# Reshaping a minibinder against an eL8/eL30-family protein

A phenylalanine on one of the target's helices, with leucines close by, marks the site in this study, where oily side chains lie near a cluster of positive charges. The target was a ribosomal protein eL8/eL30/eS12/Gadd45 domain-containing protein from an Acholeplasmataceae bacterium, possibly just one domain of it.

Target sequence: MRGVLGLIQRARKLTTGTDLVINGLQKQEVYLVLVSSDASKNTKKKITDKANYYGVNILEIDDYLLNQSIGKMNVKVCGITDEGFANLLVSKKGM

The 92-residue starting minibinder: SESIIDFIQKNFDDETLHALLLFLYENREELEKLGMSKKHIKELEELAKEAAKSGKPDDKEVVKKFRKFLEKLKKEGDAKALEAFINKLFNV

Computed backbone of the complex, before any changes:
Amino acid sequence: MRGVLGLIQRARKLTTGTDLVINGLQKQEVYLVLVSSDASKNTKKKITDKANYYGVNILEIDDYLLNQSIGKMNVKVCGITDEGFANLLVSKKGM
Amino acid sequence: SESIIDFIQKNFDDETLHALLLFLYENREELEKLGMSKKHIKELEELAKEAAKSGKPDDKEVVKKFRKFLEKLKKEGDAKALEAFINKLFNV
Repeated sequence: MRGVLGLIQRARKLTTGTDLVINGLQKQEVYLVLVSSDASKNTKKKITDKANYYGVNILEIDDYLLNQSIGKMNVKVCGITDEGFANLLVSKKGM
Repeated sequence: SESIIDFIQKNFDDETLHALLLFLYENREELEKLGMSKKHIKELEELAKEAAKSGKPDDKEVVKKFRKFLEKLKKEGDAKALEAFINKLFNV
């Protein structure tokens, strides 16, 4: 997960932030949502409800792992904007 | 059934392939430890230098050469080293 999120960000296939991810869901550009384990209950509910509405998978990820992987701090929500990466992440995580 | 190189060639666009090239170069020591030959490591370095000179995150000539490089790895037997490296990226 750590290395692959860095690659996805470098490839410009990662959007960060609750509002930008919701916007990407609305545009059908987000194929997987990642939510930090440290996100507030309200944030988790908001993004989960939106992901479910648009039929997009959502996965919880450790807060430190998420932010270290993408070289940021305090990101609570991100979205994968590439279907190939999203499908691969879901298949590997489900294993 | 489908090789990791076939998956990459089918599913990754030019920008993603360009990012993958640079990422592989940054991790070339790990690729060598996983069995990639010094010959292919040198070719990777040449492509990464060309990508750096371009400054374009999806340079079509660089990506075209990288696609040919990936096919060469498949034919010449270093695909397993690349596959091992890619699998480590997805296995957290």

Nothing was measured at the bench, so every structure and effect on binding here is a model's prediction. Each step swapped one or more binder residues in the best design so far and compared the result with it.

## Step 1: asparagine 91 to serine

Predicted affinity stayed about level. The swap shortened a polar side chain in the binder's tail, but the model could not place either version on the target with confidence. The starting design was kept.

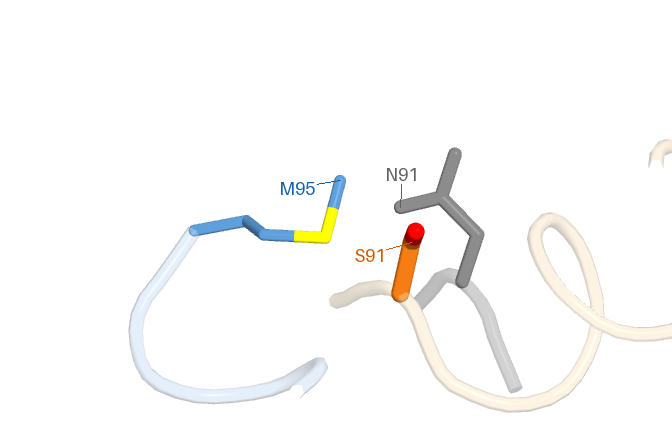
Asparagine 91 to serine with target Met95, showing the old side chain in gray, the new one in orange and the target in blue. These views use one predicted model apiece and draw its polar contacts as dashes; the discussion ignores those that don't recur across predictions.

## Step 2: glutamate 15 to phenylalanine, leucine 20 to isoleucine, glutamate 26 to arginine, leucine 89 to glutamine

The modelled interaction got weaker, and the swaps were dropped. They removed negative charge from the binder's second helix and made a position in its fifth polar. With no reliable pose before or after, contacts could not explain the decline.

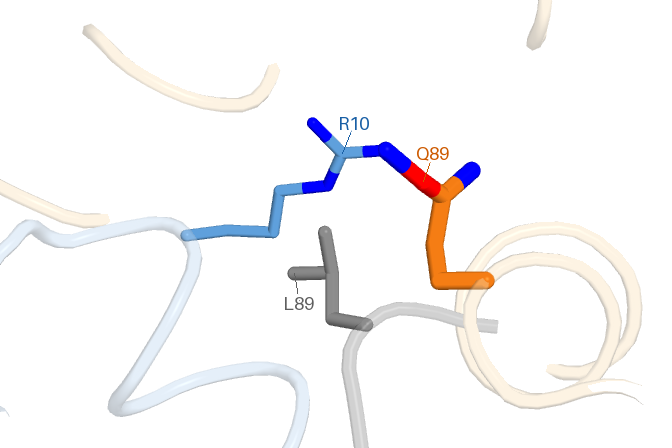
Leucine 89 to glutamine with target Arg10, the old binder laid onto the new pose.

## Step 3: isoleucine 4 to tyrosine, threonine 16 to serine, leucine 89 to isoleucine, asparagine 91 to serine

Predicted affinity rose sharply, and this became the best design so far. A well-defined pose appeared for the first time. The binder's Tyr4 lay against target Leu88, and its Ser16 against target Phe85. Its Ile89 grazed target Met1, Val4 and Leu7, while its Ser91 just reached target Lys92.

An aromatic ring offers a leucine a broad surface, and a small serine may leave room for the target's phenylalanine. Serine 91 had done little alone, but none of the other swaps could be credited individually.

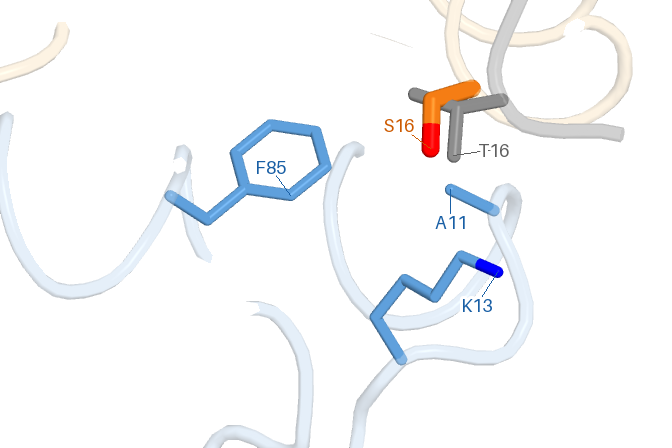
Threonine 16 to serine with target Ala11, Lys13 and Phe85.

## Step 4: aspartate 13 to glutamate, leucine 22 to glutamate, phenylalanine 23 to tyrosine, glutamate 26 to lysine

By the model, this variant was far less likely to bind, and it was discarded without a dependable pose. Beforehand, the binder's Asp13 had formed a salt bridge with target Lys13, and its Phe23 had covered target Gly3 and Leu7. Binder Leu22 had leaned on target Arg10, which also paired with binder Glu26. Turning that glutamate into lysine probably replaced attraction with repulsion, though the other swaps may have contributed.

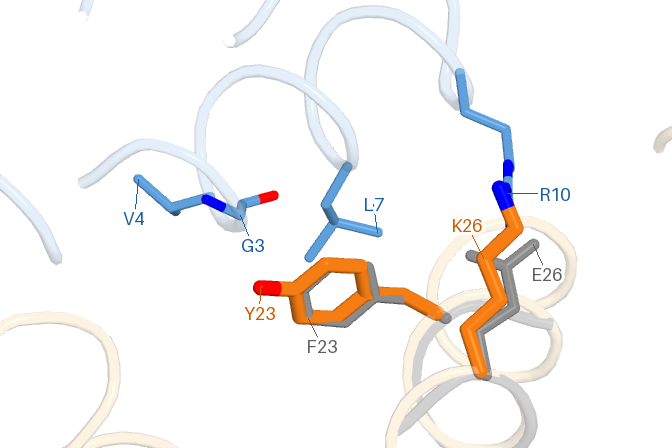
Phenylalanine 23 to tyrosine and glutamate 26 to lysine, laid onto the earlier pose, with target Gly3, Val4, Leu7 and Arg10.

## Step 5: phenylalanine 7 to tyrosine

The modelled interaction became much stronger, and the swap was carried forward. On the binder's first helix, Phe7 had rested against target Gly84 and Leu88. Tyrosine kept that packing and added a hydrogen bond to the backbone of Gly84. Glycine has no side chain to shield its backbone, so the added hydroxyl probably found an accessible partner without displacing the ring.

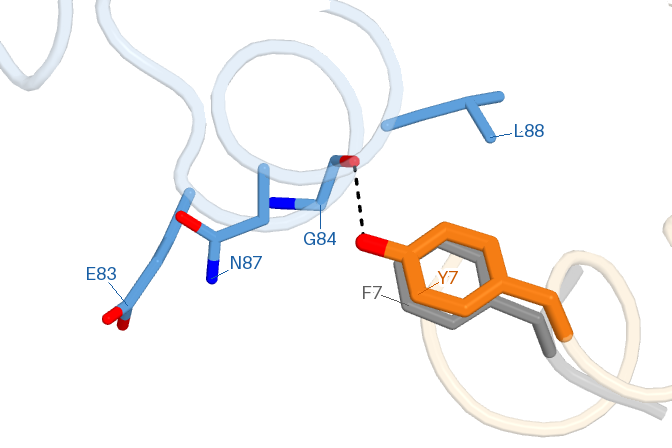
Phenylalanine 7 to tyrosine with target Glu83, Gly84, Asn87 and Leu88.

## Step 6: phenylalanine 23 to glutamate, glycine 55 to lysine

Predicted affinity fell steeply, so neither swap was kept. Binder position 23 traded its packing on target Gly3 and Leu7 for a salt bridge with target Arg10, while loop position 55 made no lasting contact in either form. Hydrogen bonds also appeared from binder Tyr4 to target Lys92 and from the binder's Leu22 backbone to Arg10. These polar gains may have been a poor exchange for the ring.

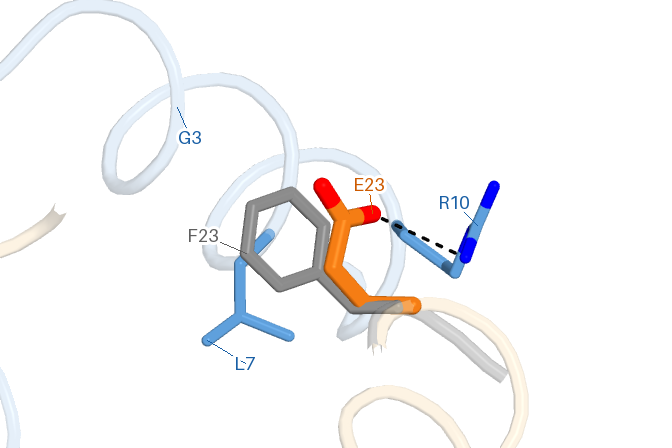
Phenylalanine 23 to glutamate with target Gly3, Leu7 and Arg10.

## Step 7: phenylalanine 23 to glutamate, glutamate 71 to lysine

This pair weakened the modelled interaction greatly and was set aside. Binder Glu23 now bridged to target Arg2 and Arg10, and position 71, in the fourth helix, stayed off the interface. Target Lys92 gained a hydrogen bond from binder Tyr4 and packing from binder Phe90.

Two large losses now shared the removal of Phe23, although each also added a lysine elsewhere. The likely lesson was that exposed salt bridges, which compete with water, could not replace its hydrophobic cover.

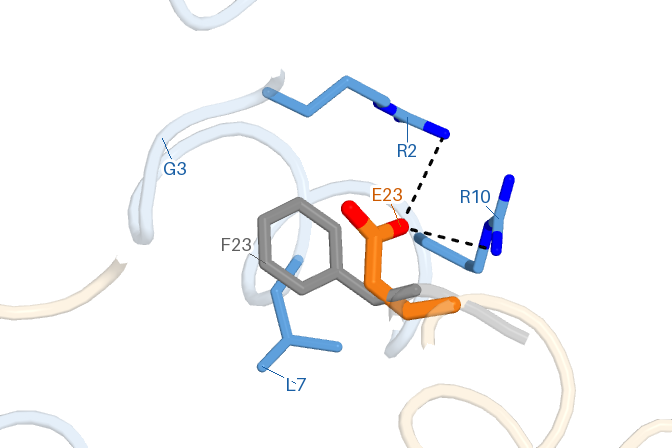
Phenylalanine 23 to glutamate with target Arg2, Gly3, Leu7 and Arg10.

## Step 8: alanine 19 to aspartate, phenylalanine 23 to tryptophan

Binding became far less likely, by the model, and the variant was rejected. The binder's Ala19 had sat against target Arg10 and Ala11, one helical turn from Phe23. After the swaps, the pose was uncertain. Aspartate may have put a charge where there was room only for a methyl group, or tryptophan may have been too large for the surface at target Gly3 and Leu7.

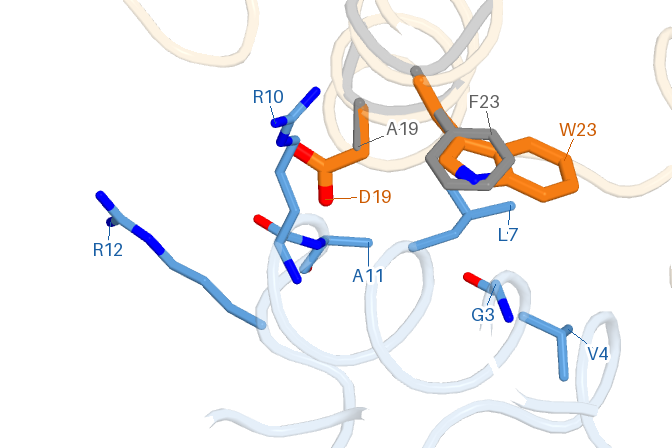
Phenylalanine 23 to tryptophan and alanine 19 to aspartate, laid onto the earlier pose, with target Gly3, Leu7, Arg10 and Ala11.

## Step 9: serine 16 to leucine, alanine 19 to tryptophan, leucine 22 to tyrosine, phenylalanine 90 to tryptophan

A large drop in predicted affinity ruled this set out. The binder's Ser16 had touched target Phe85, its Ala19 target Arg10 and Ala11, and its Leu22 that same arginine. Its Phe90 had nestled among target Val4, Phe85, Leu88 and Leu89. Every swap added bulk at an existing contact, so crowding plausibly explained why no clear pose survived.

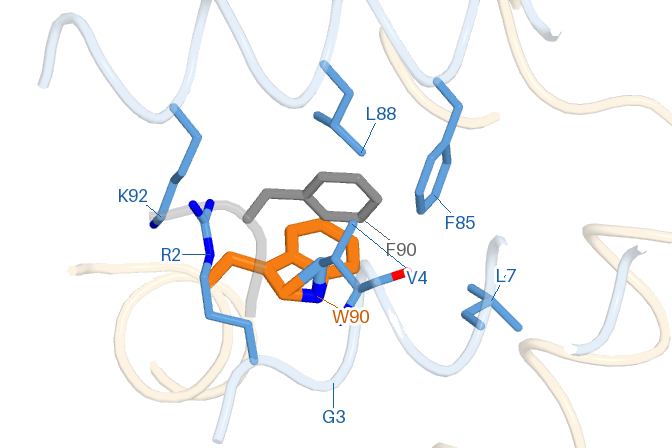
Phenylalanine 90 to tryptophan with target Val4, Leu7, Phe85, Leu88 and Lys92.

## Step 10: isoleucine 8 to valine

The modelled interaction was essentially unchanged, and isoleucine stayed. Neither side chain at this first-helix position engaged the target consistently. A hydrogen bond from binder Tyr4 to target Lys92 appeared, with no evident benefit.

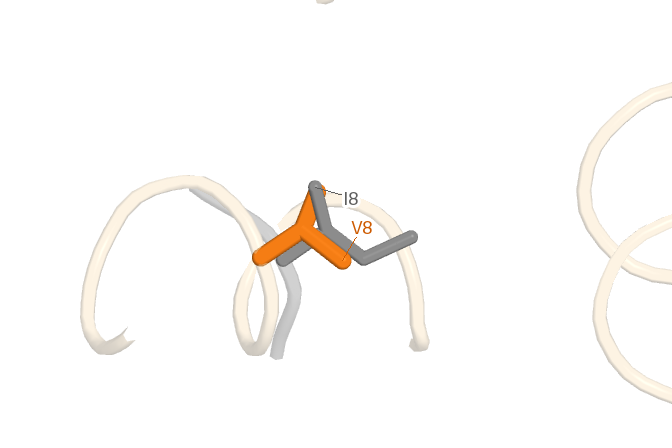
Isoleucine 8 to valine, with no target residue close enough to draw.

## Step 11: asparagine 87 to glutamate, serine 91 to leucine

Predicted affinity held roughly steady, and the pair was not adopted. Binder position 87, in the fifth helix, turned its hydrogen bond with target Lys92 into a salt bridge. Position 91 went from brushing that lysine to brushing target Met1. Either both effects were small or they cancelled.

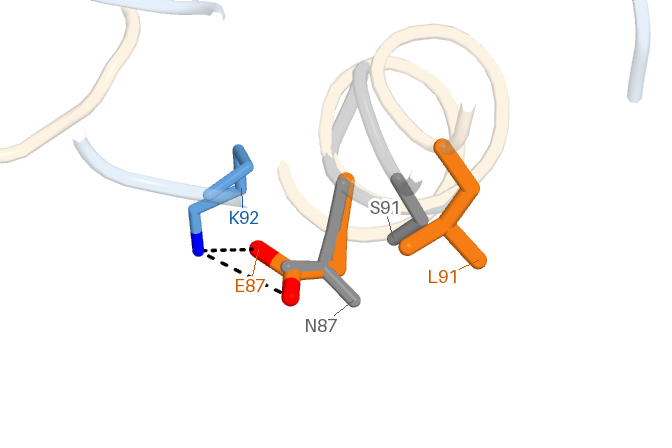
Asparagine 87 to glutamate and serine 91 to leucine with target Lys92.

## Step 12: asparagine 11 to histidine, isoleucine 89 to tryptophan

The model judged this variant less likely to bind, and it was left behind. Binder position 11 only skimmed target Gly84 in either form. Position 89 exchanged light contact with target Val4 and Leu7 for a backbone-to-backbone hydrogen bond with target Met1. Next door, binder Phe90 gained target Leu7 but lost target Leu89, suggesting that the bulky tryptophan had shifted this end of the helix.

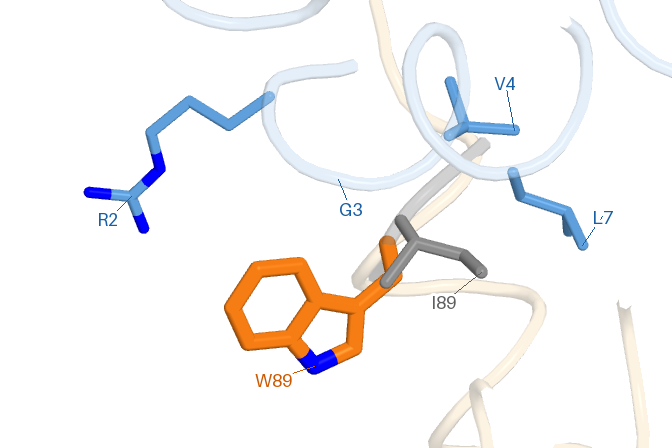
Isoleucine 89 to tryptophan with target Arg2, Gly3, Val4 and Leu7.

## Step 13: leucine 31 to alanine, asparagine 87 to aspartate

Predicted affinity rose, making this the best design so far. Binder Asp87 formed a salt bridge with target Lys92 where asparagine had made a hydrogen bond. Binder Phe90 added target Leu7 to its contacts, this time keeping target Leu89. Position 31, in the second helix, had no regular target contact before or after.

Glutamate had made the same bridge in step 11 without a net gain, so charge alone was an incomplete explanation. The shorter aspartate may have fitted better, or Ala31 may have helped indirectly.

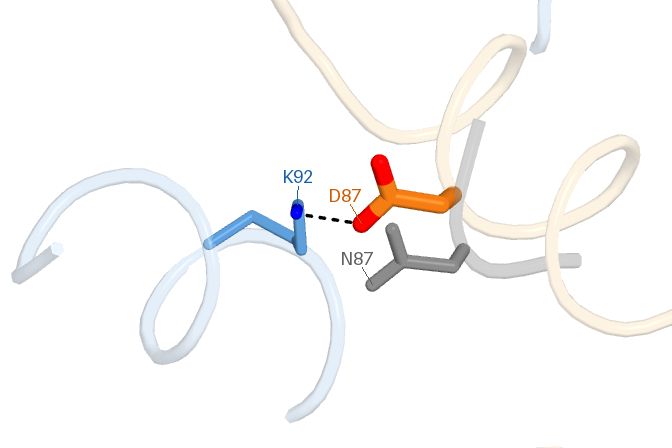
Asparagine 87 to aspartate with target Lys92.

## Step 14: glutamate 15 to methionine, serine 16 to aspartate

The modelled interaction got far weaker, and both swaps were abandoned. The binder's Glu15 had lain against target Ala11 and Arg12 and formed salt bridges with target Arg12 and Lys13. Methionine could not make those bridges, and aspartate brought a charge to the spot facing target Phe85. Either could explain why the model no longer placed the binder reliably.

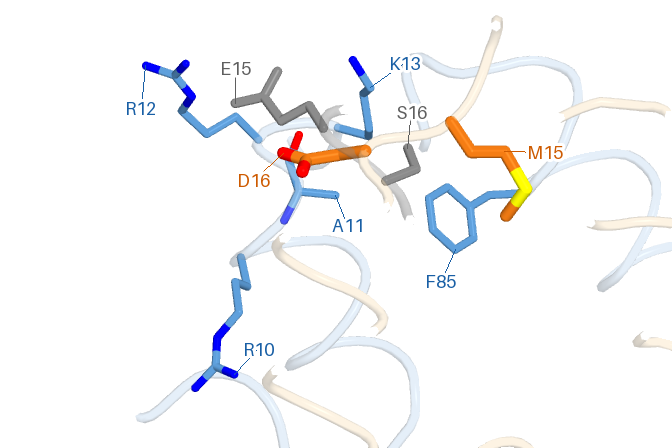
Glutamate 15 to methionine and serine 16 to aspartate, laid onto the earlier pose, with target Ala11, Arg12, Lys13 and Phe85.

## Step 15: glutamate 46 to lysine

By the model, binding was about as likely as before, and glutamate was retained. This third-helix position made no sustained target contact with either charge, which probably explained why the reversal mattered so little.

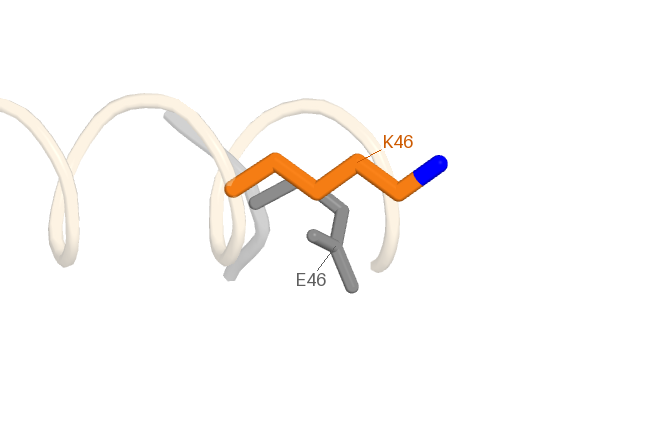
Glutamate 46 to lysine, with no target residue near enough to show.

## Step 16: asparagine 27 to lysine, glutamate 30 to lysine, lysine 88 to alanine, phenylalanine 90 to tyrosine

Predicted affinity fell a long way, the pose became uncertain, and the set was discarded. The binder's Asn27 had grazed target Met1 and Arg2, and its Glu30 and Lys88 had flanked Met1. The new lysines may have been repelled by that positive end of the target. Tyrosine 90 also brought a hydroxyl toward target Val4, Leu7, Phe85, Leu88 and Leu89, oily surroundings less likely to satisfy it than the backbone near binder Tyr7.

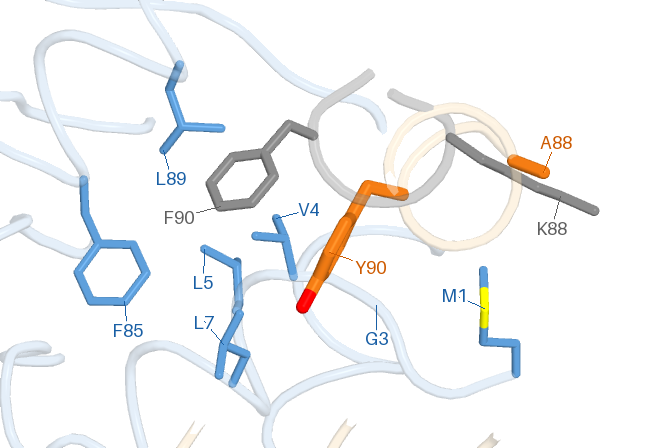
Phenylalanine 90 to tyrosine and lysine 88 to alanine, laid onto the earlier pose, with target Met1, Val4, Leu7, Phe85 and Leu89.

## What this target wants from a binder

The design from step 13 was best overall, with a confidently modelled interface and far higher predicted affinity than the start. It carried Tyr4, Tyr7, Ser16, Ala31, Asp87, Ile89 and Ser91.

Final sequence: SESYIDYIQKNFDDESLHALLLFLYENREEAEKLGMSKKHIKELEELAKEAAKSGKPDDKEVVKKFRKFLEKLKKEGDAKALEAFIDKIFSV

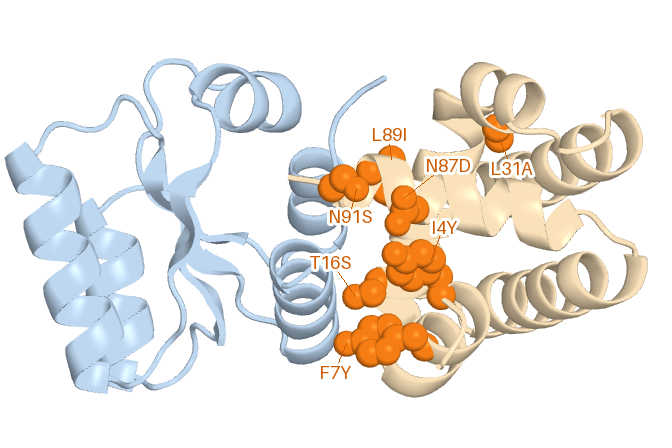
The final complex, with the target pale blue, the binder pale orange and side chains that differ from the start as orange spheres.

The predictions favored aromatic rings over the target's hydrophobic surface: binder Phe90 among target Val4, Leu7, Phe85, Leu88 and Leu89, binder Phe23 over target Gly3 and Leu7, and binder Tyr4 on target Leu88. The clearest single gain came from binder Tyr7, which both packed and hydrogen-bonded to target Gly84.

Around this core, they favored small, uncharged residues at binder positions 16 and 19, and acids facing the target's positive charges. Binder Asp13 and Glu15 served the target's Arg12 and Lys13 loop, binder Glu26 met target Arg10, and binder Asp87 met target Lys92.

The cautions came from combined swaps and were therefore less certain. The predictions argued against trading Phe23 for a charge, enlarging snugly packed side chains, adding a hydroxyl at binder position 90, and removing the acids that paired with the target's arginines and lysines.